Designing a minibinder against a MafI family immunity protein

The target is a MafI family immunity protein from an unclassified Pseudomonas.

Target sequence: MHHRNKDLRADFIEVLDEVSTLMSMAYEQLGPVPEDHALAQAGLENGREAVLDYVDHNEASLAFEHLLYMIDEPPLVISKKCRVVLARIATTLEMPFNE

Starting minibinder: MSLREKIKKVSKRAIAEAYEALKNPEVSDEEIIKALKRVMINLLILPESRKKLKKVSKKIRKLAKNPSREKAKEILDELLEIYIELFILN

Predicted starting complex, target first:
Amino acid sequence: MHHRNKDLRADFIEVLDEVSTLMSMAYEQLGPVPEDHALAQAGLENGREAVLDYVDHNEASLAFEHLLYMIDEPPLVISKKCRVVLARIATTLEMPFNE
Amino acid sequence: MSLREKIKKVSKRAIAEAYEALKNPEVSDEEIIKALKRVMINLLILPESRKKLKKVSKKIRKLAKNPSREKAKEILDELLEIYIELFILN
Repeated sequence: MHHRNKDLRADFIEVLDEVSTLMSMAYEQLGPVPEDHALAQAGLENGREAVLDYVDHNEASLAFEHLLYMIDEPPLVISKKCRVVLARIATTLEMPFNE
Repeated sequence: MSLREKIKKVSKRAIAEAYEALKNPEVSDEEIIKALKRVMINLLILPESRKKLKKVSKKIRKLAKNPSREKAKEILDELLEIYIELFILN
């Protein structure tokens, strides 16, 4: 299956919309973040912007690795629809993804 | 604290934790790979590190397929060098 760059970026945004929402809920529920907590990582707090910047600079493989880390680290429980979109991104990039 | 200062602090802690994980034989290969990814993901926020970290990302993927603590240490040493270039040597 072929995705053009526009389609790939849209897939990243779809996943990031859910991930950003879940991440915001995790931060809100925690309140002040202890320095030794998983959520005290710049790569999580600034993850959406970083992922999209990677995609926009032809670094989609880095974007995908970063996105998977954002999901796994807290961890986040993402929807089945979101997992389907992740699998599509992985196929487009010829990268492994274990649903 | 500024974003750059946060990245420096978090990355330094992640590097130290990764070295401690490598010293501990009870830490699984999966946990070592996660520790390396934690270092990489925080440094990747800084655009000037992106080219070097892209190469490191490929090495981590190869490590995940064929785990080796010797190779993991080489990768972590490389991540430390990148950290030093970003925050110590400017």

Every structure and binding outcome described here is predicted by computer rather than measured at the bench.

Trial 1. Swapping L3Y and R50N into the starting binder, the initial parent sequence, weakens predicted binding. Binder Leu3, on helix 1, normally rests against target Asn46, while binder Arg50, on helix 3, forms a salt bridge with target Asp53 and lies against target Tyr54 and Glu59. The variant cannot be placed reliably on the target. Losing the charge pair is a plausible cause, but either swap could be responsible.

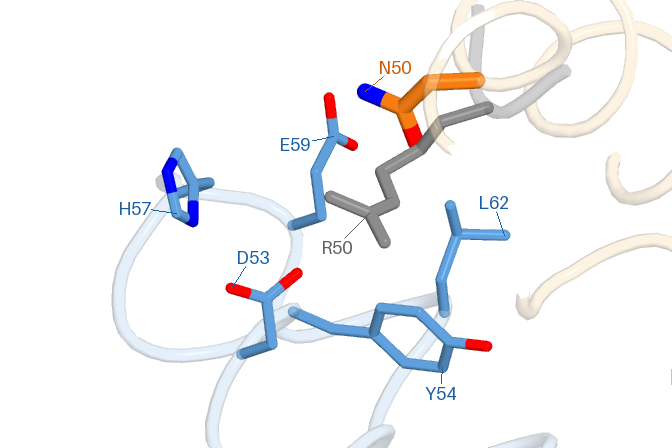
R50N overlaid on the parent's pose near target Asp53, Tyr54, His57, Glu59 and Leu62, with the old side chain in gray, the new one in orange and target residues in blue. Throughout, dashed lines are the polar contacts of just the one model drawn; a bond that most other predictions lack is treated as absent in the text.

Trial 2. With K9R and K54I, the binder underperforms in silico. In the parent sequence, Lys9 on helix 1 pairs with target Glu35, and Lys54 on helix 3 pairs with target Glu59 while touching target Leu62. No dependable binding arrangement emerges for the variant. Arginine preserves a positive charge and isoleucine removes one, so K54I is the likelier suspect.

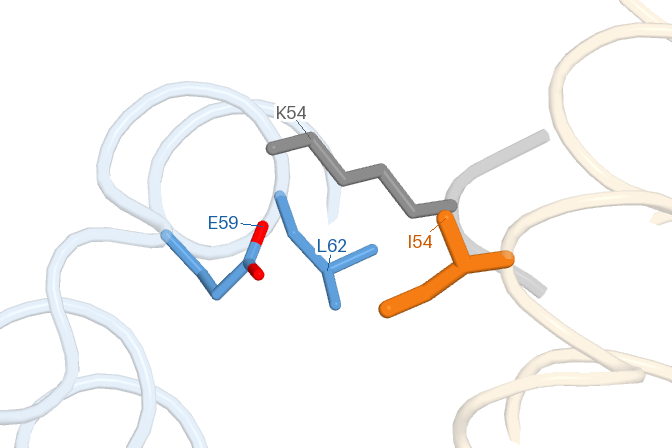
K54I beside target Glu59 and Leu62.

Trial 3. A single swap on helix 2, I41Y, makes predicted binding much stronger. The binder's isoleucine sits against target His66 and Tyr69, and tyrosine keeps both contacts while reaching target Glu65. A broad aromatic ring probably covers this face of the target helix better than a short, branched chain. Neighboring contacts shift too, with binder Ile45 now meeting target Asn46. This variant becomes the parent sequence.

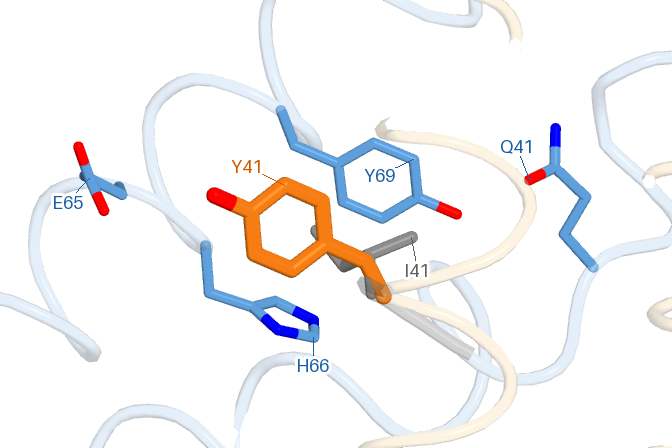
I41Y with target Gln41, Glu65, His66 and Tyr69.

Trial 4. At the same position, Y41N underperforms the new parent sequence in silico by a wide margin. Where the binder's tyrosine spans target Glu65, His66 and Tyr69, asparagine touches only His66, and the binder docks differently. The small, polar amide seems a poor substitute for the ring's surface, and Tyr41 stays.

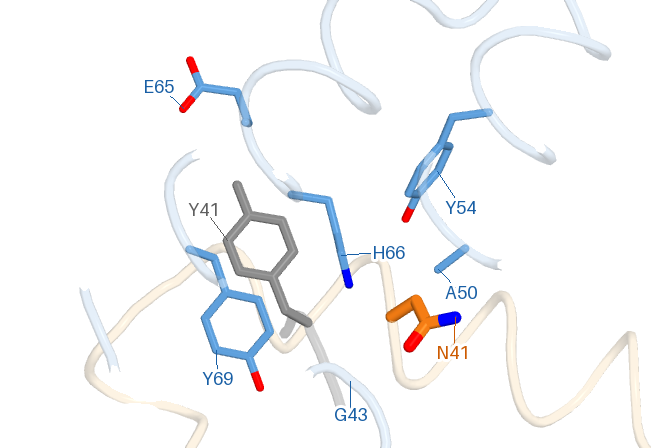
Y41N among target Gly43, Ala50, Tyr54, Glu65, His66 and Tyr69.

Trial 5. Two swaps on helix 1, L3Q and A14L, together strengthen predicted binding. Binder Leu3 only grazes target Ala42 and Asn46 in the parent, whereas glutamine's amide makes a hydrogen bond to Asn46. Binder Ala14 has no lasting contact, and the longer leucine reaches target Gln41. Either change could help, and the gain comes despite a lost salt bridge between binder Lys6 and target Glu45. Both swaps are carried forward.

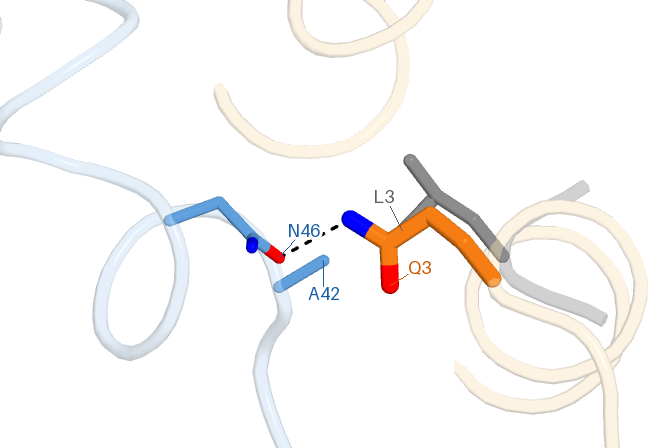
L3Q next to target Ala42 and Asn46.

Trial 6. Combining Q3R with N42T leaves predicted binding far weaker. Binder Arg3 keeps the hydrogen bond to target Asn46 and adds a salt bridge to target Glu49, so suspicion falls on helix 2. There, binder Asn42 hydrogen-bonds to target Gln41 and Tyr69 and to the backbone of target Ala42 and Gly43. Threonine, shorter and lacking the amide, hardly reaches any of them. The new charge pair apparently cannot make up for that network.

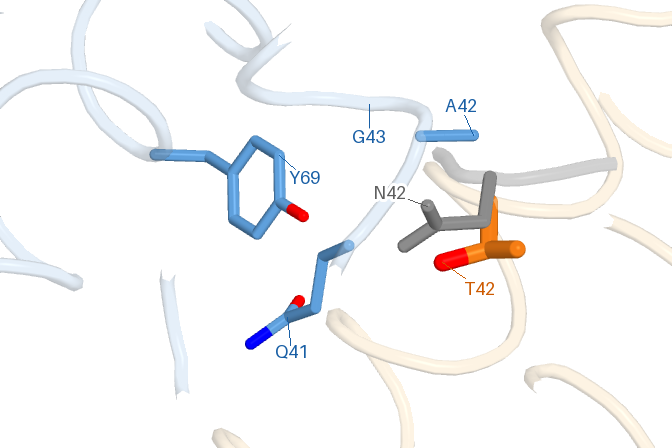
N42T with target Gln41, Ala42, Gly43 and Tyr69.

Trial 7. K34R, on helix 2, underperforms in silico. Binder Lys34 forms a salt bridge with target Asp72, but arginine finds no stable partner. Both side chains are positive, which suggests that the reach and shape of the charged group matter here along with its sign.

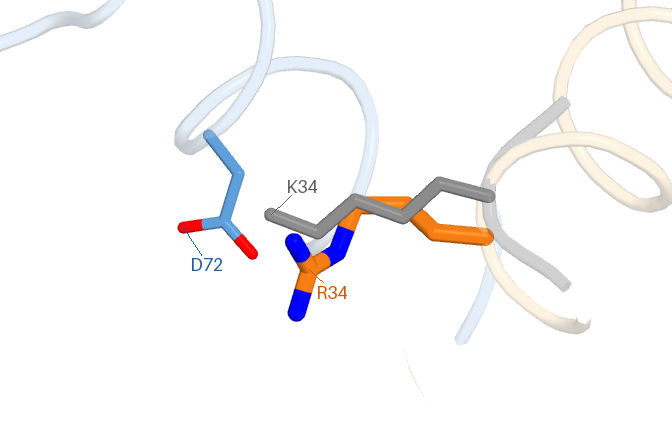
K34R near target Asp72.

Trial 8. When N42V and R50H are made together, predicted binding is much weaker, and the model offers no trustworthy placement of the binder. Valine's side chain cannot make the hydrogen bonds of binder Asn42. Histidine, short and mostly neutral, is unlikely to replace the salt bridge from binder Arg50 to target Asp53. Each position has now appeared twice in a losing pair, though neither has been changed alone.

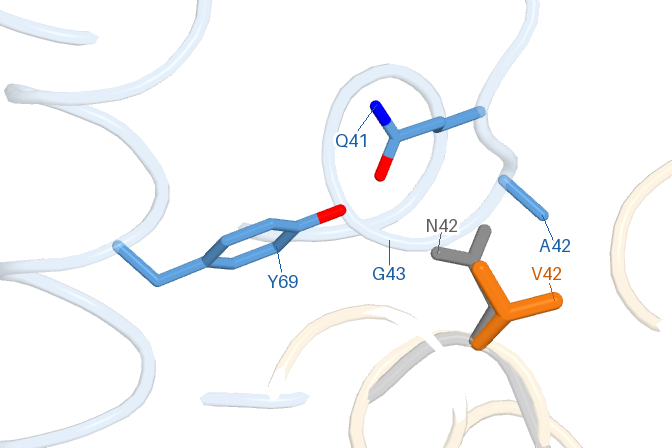
N42V overlaid on the parent's pose, with target Gln41, Ala42, Gly43 and Tyr69.

Trial 9. The pair K9Y and Y41S underperforms the parent sequence in silico. Binder Lys9 has a salt bridge to target Glu35, while tyrosine there makes no persistent contact. Binder Ser41 still touches target Tyr69 but gives up target Glu65 and His66. Both losses may contribute, and a new hydrogen bond from binder Ser57 to target Glu65 does not rescue the variant.

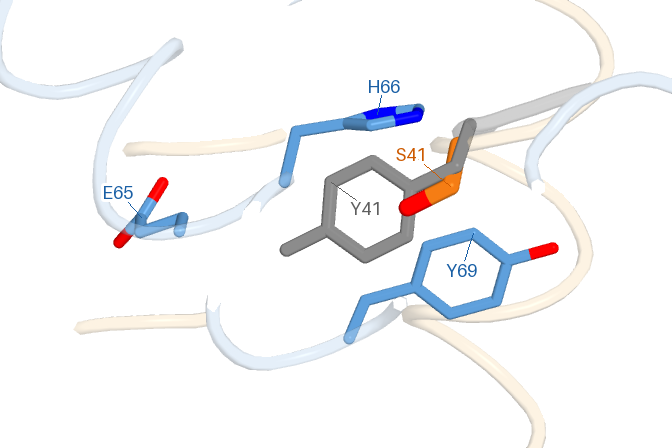
Y41S facing target Glu65, His66 and Tyr69.

Trial 10. Y41F leaves predicted binding essentially unchanged. Phenylalanine covers target Glu65, His66 and Tyr69 just as the binder's tyrosine does, and it also touches target Leu62. Since the swap removes only a hydroxyl group, the aromatic ring looks like the useful part of this residue. The parent sequence keeps Tyr41.

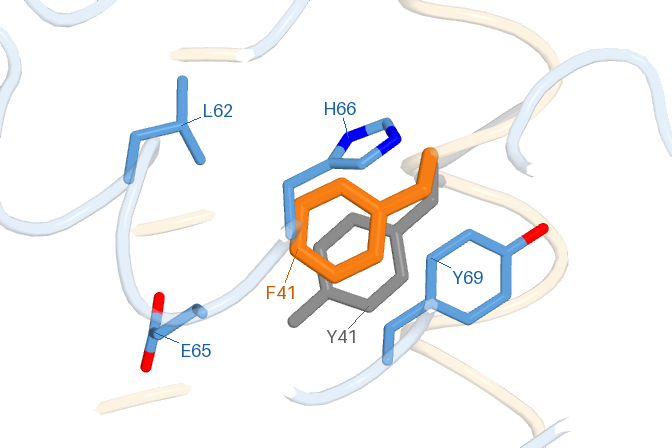
Y41F with target Leu62, Glu65, His66 and Tyr69.

Trial 11. On helix 1, L14K performs about the same as the parent sequence in silico. Lysine leans on target Gln41 as leucine does, presumably through the hydrocarbon stretch of its side chain. Binder Arg13 gains a salt bridge to target Glu35, and binder Ile7 loses touch with target Ala42. The position seems to tolerate a charge, but Leu14 is retained.

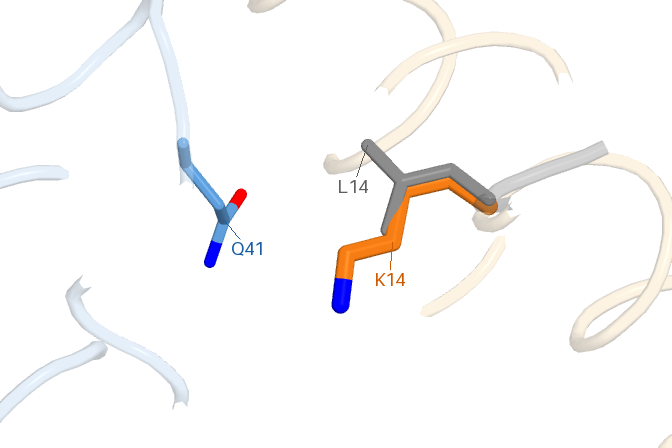
L14K beside target Gln41.

Trial 12. R13H plus R38A sharply weakens predicted binding. On helix 1, histidine keeps binder Arg13's contact with target Asp36 but loses its hydrogen bond to the backbone of target Glu35. On helix 2, alanine removes binder Arg38's salt bridge with target Glu73. The unchanged binder Asn42 also loses its hydrogen bonds to target Gln41 and Gly43, so one or both arginines may help hold that network in position.

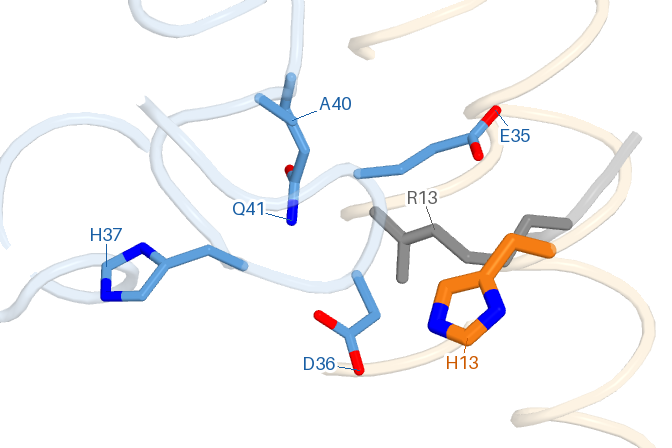
R13H near target Glu35, Asp36, His37, Ala40 and Gln41.

Trial 13. A variant with V10H and R13L, both on helix 1, underperforms in silico. Binder Val10 nestles against target Ala40 and Gln41; histidine adds a hydrogen bond to the Ala40 backbone but loses Gln41. Binder Leu13 only brushes target Glu35, giving up arginine's backbone hydrogen bond there and its contact with target Asp36. This acidic loop may prefer a long, positive side chain, although the two effects cannot be separated.

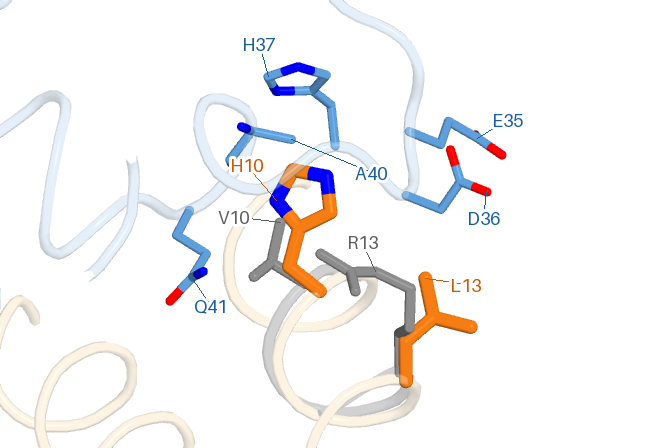
V10H and R13L with target Glu35, Asp36, His37, Ala40 and Gln41.

Trial 14. After L14M and Y41G, predicted binding is weaker. Binder Met14 makes only glancing contact with target Gln41, and binder Gly41 has no side chain to lay across target Glu65, His66 and Tyr69. Next door, binder Asn42 loses its hydrogen bond to target Tyr69. The missing ring fits the earlier results at this position, though methionine or glycine's tendency to loosen helices could also play a part.

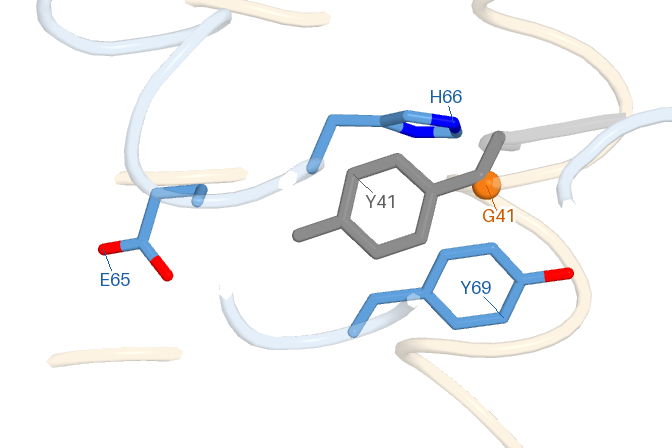
Y41G opposite target Glu65, His66 and Tyr69.

Trial 15. With L53K on helix 3 and E74K on helix 4, the binder outperforms the parent sequence in silico. Binder Leu53 has no consistent contact, but lysine lies along target Tyr54 and hydrogen-bonds to both it and target His66. Binder position 74 makes no steady contact before or after. Lys53 offers the more direct explanation, yet both swaps make the binder more positive, which may suit this acidic surface. Both enter the parent sequence.

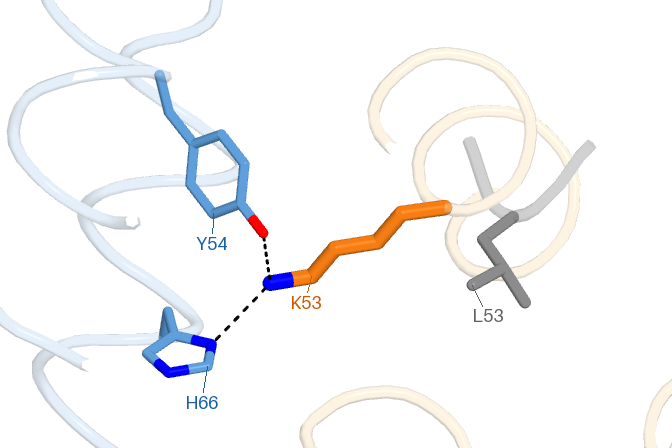
L53K with target Tyr54 and His66.

Trial 16. R13N and Y41V together give weaker predicted binding. Binder Arg13 touches target Asp36 in the parent, and the shorter asparagine loses that contact. Binder Val41 meets target His66 and Tyr69 but misses target Glu65, much like the original isoleucine. Binder Ile45 also loses contact with target Gly43 and Asn46. Reduced reach at either swapped position could account for the result.

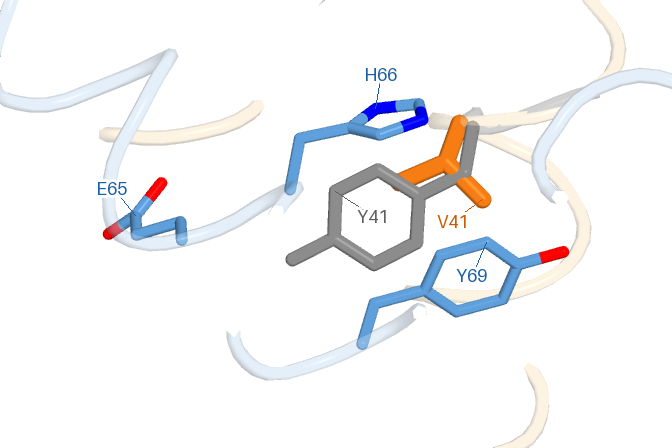
Y41V beside target Glu65, His66 and Tyr69.

The best design overall comes from trial 15. It carries L3Q, A14L, I41Y, L53K and E74K, its interface is modelled with confidence, and its predicted binding is much stronger than the starting minibinder's.

Final sequence: MSQREKIKKVSKRLIAEAYEALKNPEVSDEEIIKALKRVMYNLLILPESRKKKKKVSKKIRKLAKNPSREKAKKILDELLEIYIELFILN

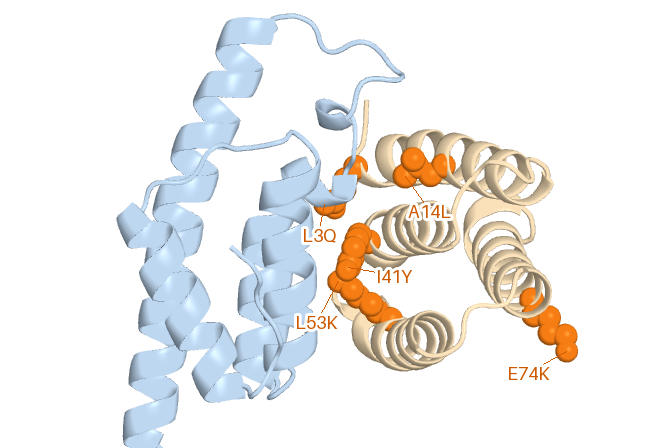
The whole final complex, with the target in pale blue, the binder in pale orange and side chains that differ from the start as orange spheres.

What the predictions favor most clearly is an aromatic ring at binder position 41, lying across target Glu65, His66 and Tyr69. Tyrosine and phenylalanine serve about equally, while every variant with a smaller residue there fares worse. Beside it, they appear to favor binder Asn42, which hydrogen-bonds to target Gln41, Tyr69 and the backbone of Ala42 and Gly43. Binder Ile45 adds nonpolar contact nearby.

Around this center, the modelled interface uses long, positive side chains: binder Lys6, Lys9, Arg38, Arg50 and Lys54 pair with target Glu45, Glu35, Glu73, Asp53 and Glu59, respectively. Binder Arg13 rests against target Asp36, and binder Lys53 reaches target Tyr54 and His66. On helix 1, the favored design offers target Asn46 a hydrogen-bonding partner in Gln3 and meets target Gln41 with Val10 and Leu14, where lysine can stand in for the leucine. Much of this picture rests on paired swaps or contacts alone, so it is less certain than the case for the ring.

The predictions argue against shrinking binder position 41, replacing Asn42 with a short, branched residue, or stripping the positive side chains that face the target's acidic residues. Even exchanging lysine for arginine carries a predicted cost at binder position 34.